# Recognizing a helix and strand surface on an Mrr-domain protein

A surface that mixes small nonpolar side chains with long, charged arginines asks two things of a binder: close shape matching, and polar partners for any charge it covers. Such a site lies on a type IV restriction endonuclease Mrr domain-containing protein from unclassified Acidobacteriota, addressed here with a nanobody. All structures and binding verdicts below come from computation, not experiment.

Target sequence: MLTAAVIGTYGEVHATAWLRANGWRCYRNTQLPGATDIEAAAGTRSLLVQVKTAIWPNFPASLSGEEKRSIVARANRNQKEAWLAQLQINREGALVGSITWTKLN

Starting nanobody: QVQLVESGGGSVQAGGSLRLSCAASGVDSSISDLGWFRQAPGKQREFVAAINLEVGIPYYADSVKGRFTITRDNAKNTMYLQMDSLKPEDTAVYYCNADKNGYFWSEGGYWGQGTQVTVSS

Co-folded model of the target and the binder:
Amino acid sequence: MLTAAVIGTYGEVHATAWLRANGWRCYRNTQLPGATDIEAAAGTRSLLVQVKTAIWPNFPASLSGEEKRSIVARANRNQKEAWLAQLQINREGALVGSITWTKLN
Amino acid sequence: QVQLVESGGGSVQAGGSLRLSCAASGVDSSISDLGWFRQAPGKQREFVAAINLEVGIPYYADSVKGRFTITRDNAKNTMYLQMDSLKPEDTAVYYCNADKNGYFWSEGGYWGQGTQVTVSS
Repeated sequence: MLTAAVIGTYGEVHATAWLRANGWRCYRNTQLPGATDIEAAAGTRSLLVQVKTAIWPNFPASLSGEEKRSIVARANRNQKEAWLAQLQINREGALVGSITWTKLN
Repeated sequence: QVQLVESGGGSVQAGGSLRLSCAASGVDSSISDLGWFRQAPGKQREFVAAINLEVGIPYYADSVKGRFTITRDNAKNTMYLQMDSLKPEDTAVYYCNADKNGYFWSEGGYWGQGTQVTVSS
């Protein structure tokens, strides 16, 4: 059964997997409401990543204005990049297509 | 305490196959992923393949996609890396890794001692 929470978990895992496969050290933030979903670093770059996931053929949401302002403010305050990852999964949790990455600041 | 023991390394000719094993003990809920890294002489350690333990998704570096397959036997707490169509560029020491998840950067993960893979032309 794929609840919204489980769909979100699959999406965050796929985004983390992509980052690790591409040389980023990263982890999922599973504890704090309103915190960024993933934090990542490679070399001198540090990222705050928000993830939006949908089950194909539905499209993942964009960030609300409030969500975007919040992550961008936190990223700027800490001299980090803010990013949105949008992706689709099938009902088995497998990635459909590729992840769309959008820099927010 | 996590302990990781690799086996299955060796020498093969290009185009050949090897299967690496990683026996993992002490893996608990603090470990997010099990995987493989490799290091060739004079190069930095690089990611090869891993499995996320929460949802079971395997993932691979681009250089090995389609040639390597990572699997896990939960009953034996053993992870395998099937390496097919091996190339001389795959020559390296291969390390098993257990990575922690949480509010930490991926510090404090666990590494095996490594197993040598040599692919000759």

Numbering is sequential along each chain and follows no antibody scheme.

At the outset, the binder's CDR2 covers a target helix, with N52, V55 and I57 around target V13, and Y59 against A17 and R20. Binder D33 and D99 form salt bridges with target R20, and binder E54 forms one with R28. CDR3 lies along the target's strands. Each trial is compared with the current lead, initially this design.

## CDR2 and the arginines beside it

Trial 1 combines N52F and Y59M, and predicted affinity falls sharply. Binder N52 rests against target V13, and Y59 against A17 and R20, but the variant has no reliable docked structure. A phenyl ring may crowd the first site, while methionine lacks tyrosine's flat face at the second.

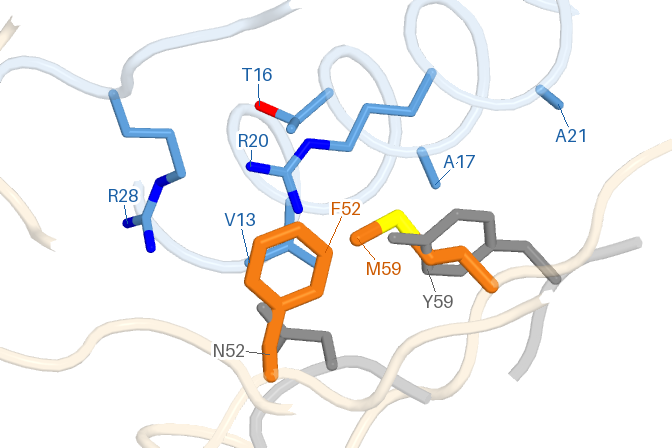
N52F and Y59M near target V13, A17 and R20, with old side chains gray, new ones orange and target residues blue. The close-ups each come from a single predicted structure, whose polar contacts are dashed; the text goes by what most predictions agree on, which may be fewer bonds.

Trial 2, with E54L, D99G and Y103P, is strongly disfavored by the calculation. It removes the acids that pair with target R28 and R20. Proline also lacks both the ring that binder Y103 lays against target Y27 and a backbone NH for hydrogen bonding. No dependable pose emerges to separate these losses.

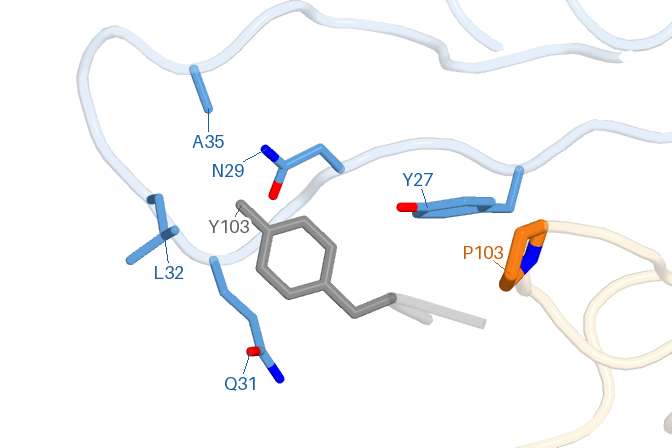
Y103P near target Y27 and L32, with the variant laid onto the earlier pose.

In trial 3, N52L and S106D underperform badly in silico. Leucine replaces the polar amide beside target V13, and aspartate replaces a serine that only grazes target R25. Both pairings look reasonable chemically, yet the model cannot place the binder with confidence, and the cause is unclear.

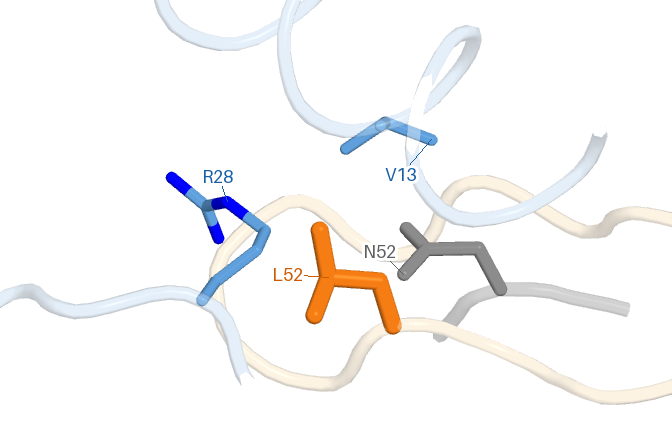
N52L beside target V13 and R28.

Trial 4 pairs I57A with Y103N and comes out behind in the prediction. Binder I57 spans target Y10, V13 and H14, while Y103 lies against Y27. The variant's placement is uncertain, but both smaller side chains probably bury less nonpolar surface.

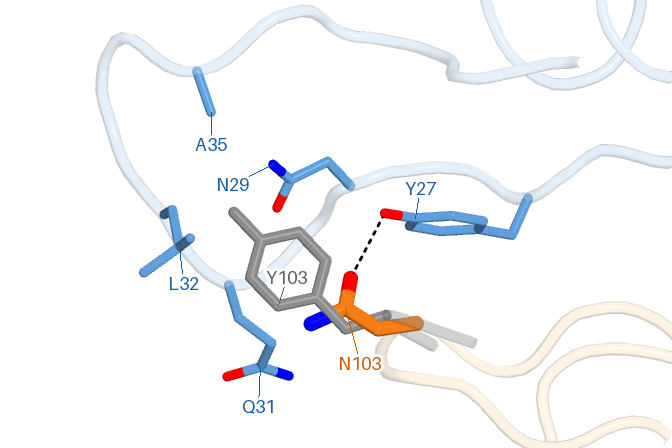
Y103N near target Y27 and L32.

I57Q, Y59F and W105I, in trial 5, are predicted to destabilize the complex greatly. They put a polar amide on the patch around target V13, remove a hydroxyl near R20, and shrink the side chain covering E39, A40 and A41. Without a trustworthy pose, none can be singled out.

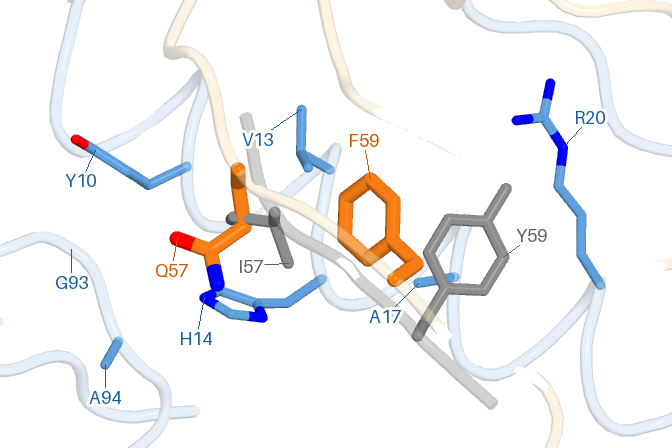
I57Q and Y59F facing target Y10, V13, H14, A17 and R20.

Trial 6 introduces D33N, N52R and D99R, and falls far behind in the prediction. Both acids that pair with target R20 disappear, and new positive charges approach an arginine-rich surface. Repulsion is a plausible reason that no settled binding mode is found.

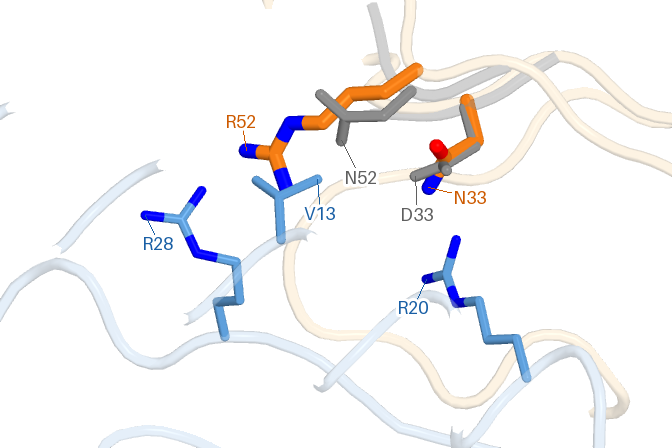
N52R and D33N near target V13, R20 and R28, with the variant laid onto the earlier pose.

## CDR3 along the strands

Trial 7, comprising P58K, F104W and S106N, is favored by the calculation and becomes the current lead. Binder F104 only brushes target Y27, whereas W104 spreads over R25, C26, Y27, E39 and A40. The pose shifts: binder W105 leaves target A41, meets R20 and forms a backbone hydrogen bond with C26, while binder E107 gains a salt bridge to R25. Binder N101 loses its hydrogen bond to the R28 backbone, and D99 keeps its bridge to R20 but no longer nestles against it.

K58 makes no lasting target contact and N106 scarcely reaches R25, so the broad indole is the likeliest contributor, although it is not tested alone.

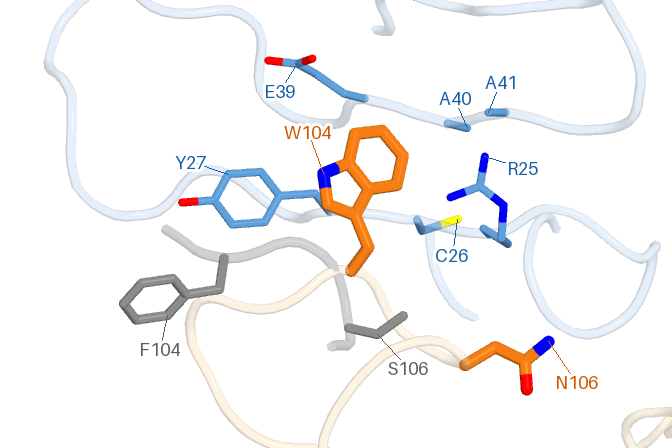
F104W and S106N near target R25, C26, Y27 and E39 to A41, with the old binder laid onto the new pose.

With D28S, K100S and N101D in trial 8, predicted affinity falls. None of these binder positions holds a steady contact with the target before or after, so the contacts do not explain the result.

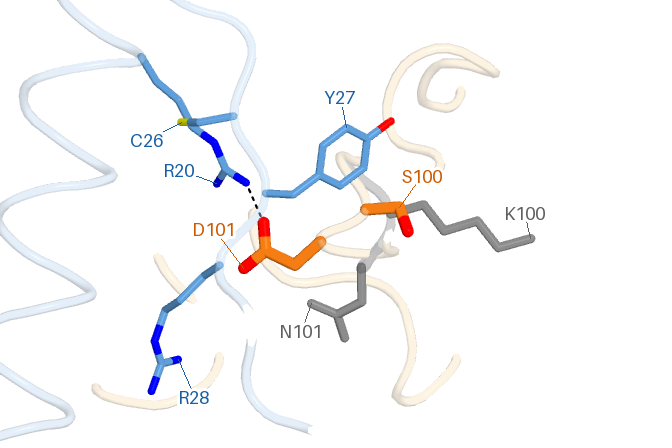
N101D and K100S near target R20, Y27 and R28, with the old binder laid onto the new pose.

## Around R20 and R28

Trial 9 combines L34V, D99E and N101D, and outperforms the current lead in silico, replacing it. Binder E99, a methylene longer than aspartate, keeps the salt bridge to target R20 and also lies against that residue. Binder F37 and F47 close around R20 and N97 hydrogen bonds to it, although D33 loses its bridge. D101 now pairs with target R28 and touches T30, while V34 has no steady contact.

Because N101D also appears in trial 8, its value seems to depend on the accompanying mutations. Fuller enclosure of R20 may be the more important change.

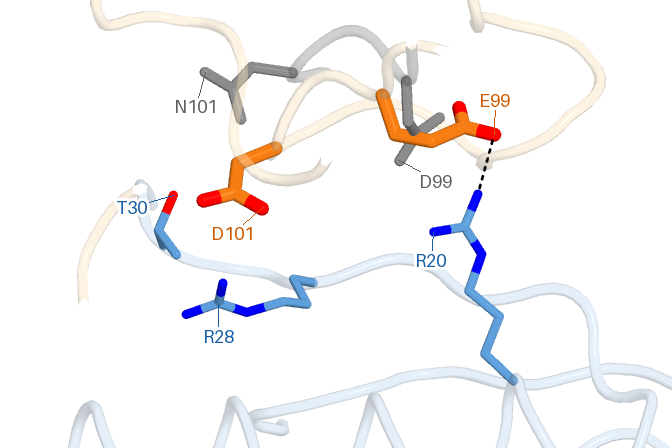
D99E and N101D with target R20, R28 and T30.

D33E, Y59V and D101Q make up trial 10, which is disfavored by the calculation. Binder E33 bridges to target R20, and N106 gains a hydrogen bond to it. However, V59 retains only A17, giving up the tyrosine's contact and hydrogen bond with R20, and Q101 lets go of R28 and T30. Binder F47 also slips off R20. The new polar contacts apparently cannot repay these losses.

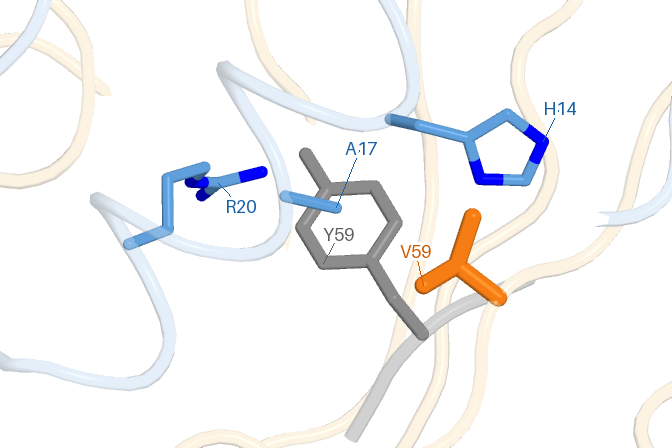
Y59V beside target H14, A17 and R20.

## The aromatic contacts and their neighbors

In trial 11, N52T, E99L and W104G are predicted to destabilize the complex severely. Leucine cannot pair with target R20, glycine removes the indole covering the strands, and threonine alters the contact with V13. No credible pose results, and any of these changes could contribute.

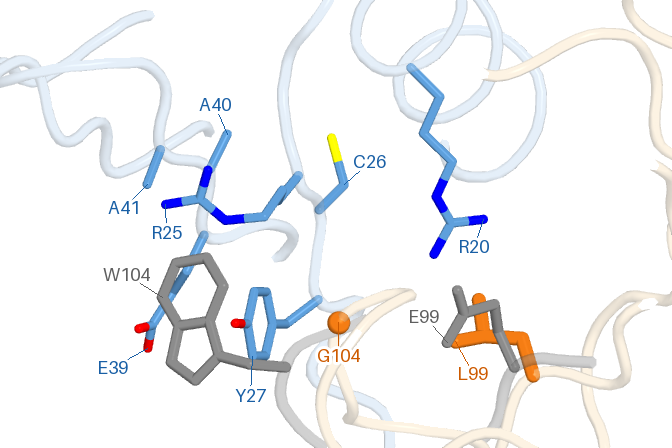
W104G and E99L near target R20, R25, Y27 and E39 to A41.

Trial 12, with Y59K and W104F, underperforms by a wide margin in silico and yields no clear docking. Lysine puts positive charge where binder Y59 hydrogen bonds to target R20, and phenylalanine offers the strands a smaller ring. The starting design does dock with F104, so the lysine may bear part of the cost.

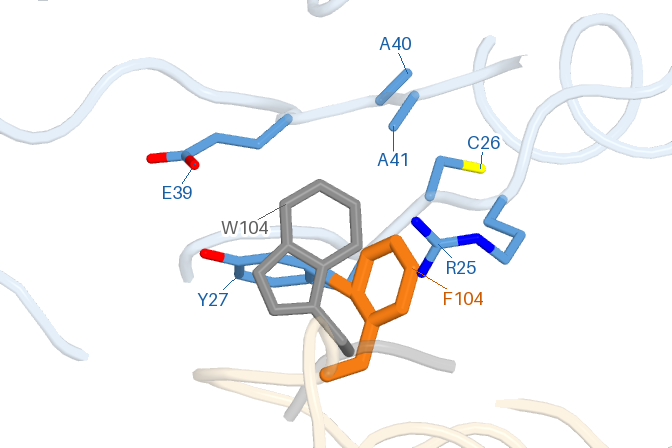
W104F over target R25, C26, Y27 and E39 to A41.

Predicted affinity drops steeply in trial 13, with S32G, Y59P and Y103W, and the pose is unresolved. In the current lead, binder S32 and Y103 touch the target only lightly. Y59P is therefore the natural suspect, since it removes the ring against target A17 and R20 and constrains the backbone.

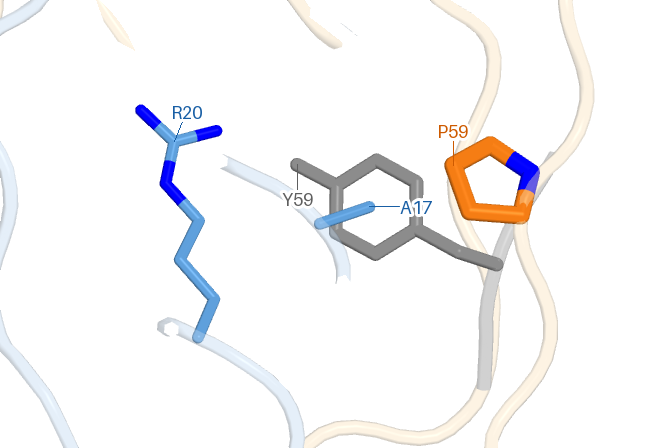
Y59P beside target A17 and R20.

## The rim near V13, R28 and T30

Trial 14 brings S32N, N52D and D101E, and comes out far behind in the prediction. Binder D52 stays against target V13 and gains a salt bridge to R28, while E101 gives up that arginine and hydrogen bonds to T30. N32, like the serine, only skims R28. Binder D33 regains target R20, but F37, N97 and W105 lose it, so a looser enclosure of R20 may outweigh the new ion pairs.

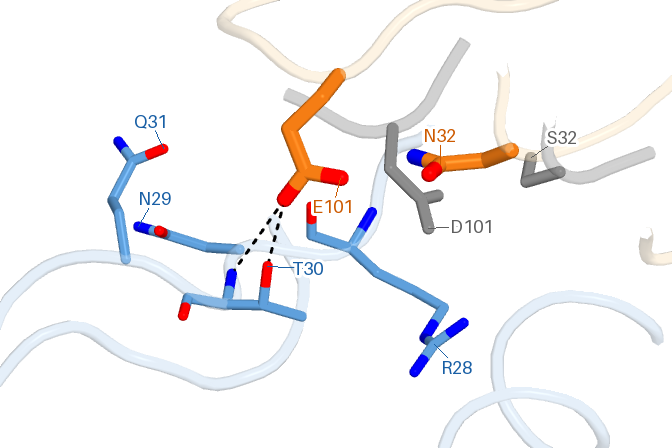
D101E and S32N near target R28 and T30.

The calculation heavily disfavors N52L with N106R in trial 15, and finds no convincing pose. Arginine at binder position 106 could be repelled by target R20 and R25, which the asparagine just reaches. Leucine again replaces the amide beside V13, as in trial 3, hinting that hydrophobicity alone does not suit this spot.

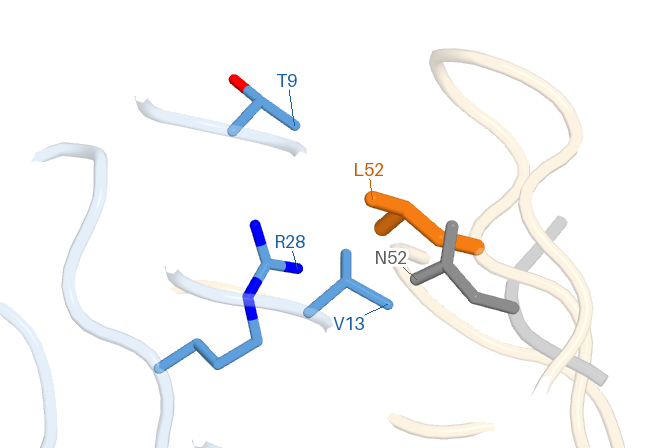
N52L near target T9, V13 and R28.

With S32A and D101N in trial 16, predicted affinity rises, and the variant becomes the current lead. A32 drops the serine's faint contact with target R28. The restored N101 lies against R28 and T30 without a salt bridge, while binder D33 recovers its bridge to R20. An ion pair at position 101 thus appears dispensable, though the gain cannot be assigned to either mutation alone.

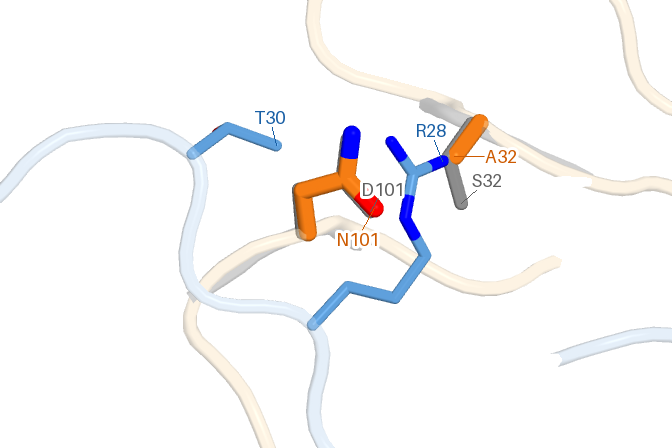
D101N and S32A near target R28 and T30.

## What this surface asks of a binder

The design from trial 16 is the best overall and comes out far ahead of the start in the prediction, with a confidently modelled interface. It carries S32A, L34V, P58K, D99E, F104W and S106N.

Final nanobody: QVQLVESGGGSVQAGGSLRLSCAASGVDSSIADVGWFRQAPGKQREFVAAINLEVGIKYYADSVKGRFTITRDNAKNTMYLQMDSLKPEDTAVYYCNAEKNGYWWNEGGYWGQGTQVTVSS

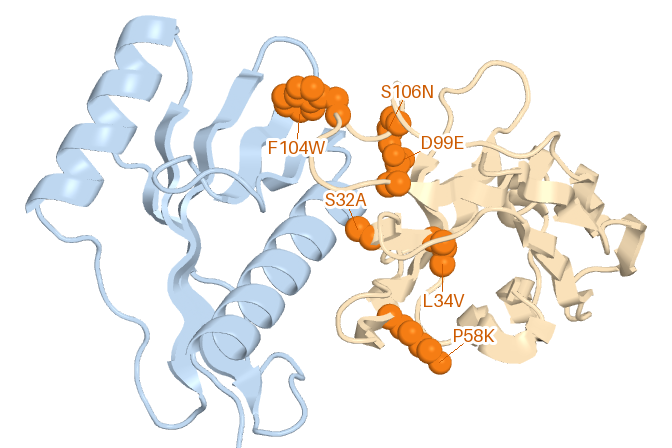
The final complex, with the target pale blue, the binder pale orange and side chains that differ from the start as orange spheres.

The predictions favor enclosing target R20 with acids at binder positions 33 and 99, hydrogen bonds from Y59 and N97, and the rings of F37, F47 and W105. On the strands, they favor a broad indole at binder position 104 and backbone hydrogen bonds from W105 to target C26 and from G102 to R28. Binder E54 and E107 supply negative charge to target R28 and R25, while a neutral asparagine suffices at 101. On the helix, nonpolar V55 and I57 cover target Y10 and V13, with N52 alongside.

The predictions disfavor every variant that replaces binder N52, I57 or Y59, although each also carries other mutations. They likewise argue against shrinking W104, placing positive charge near the target's arginines, and adding salt bridges at the expense of close contact around R20.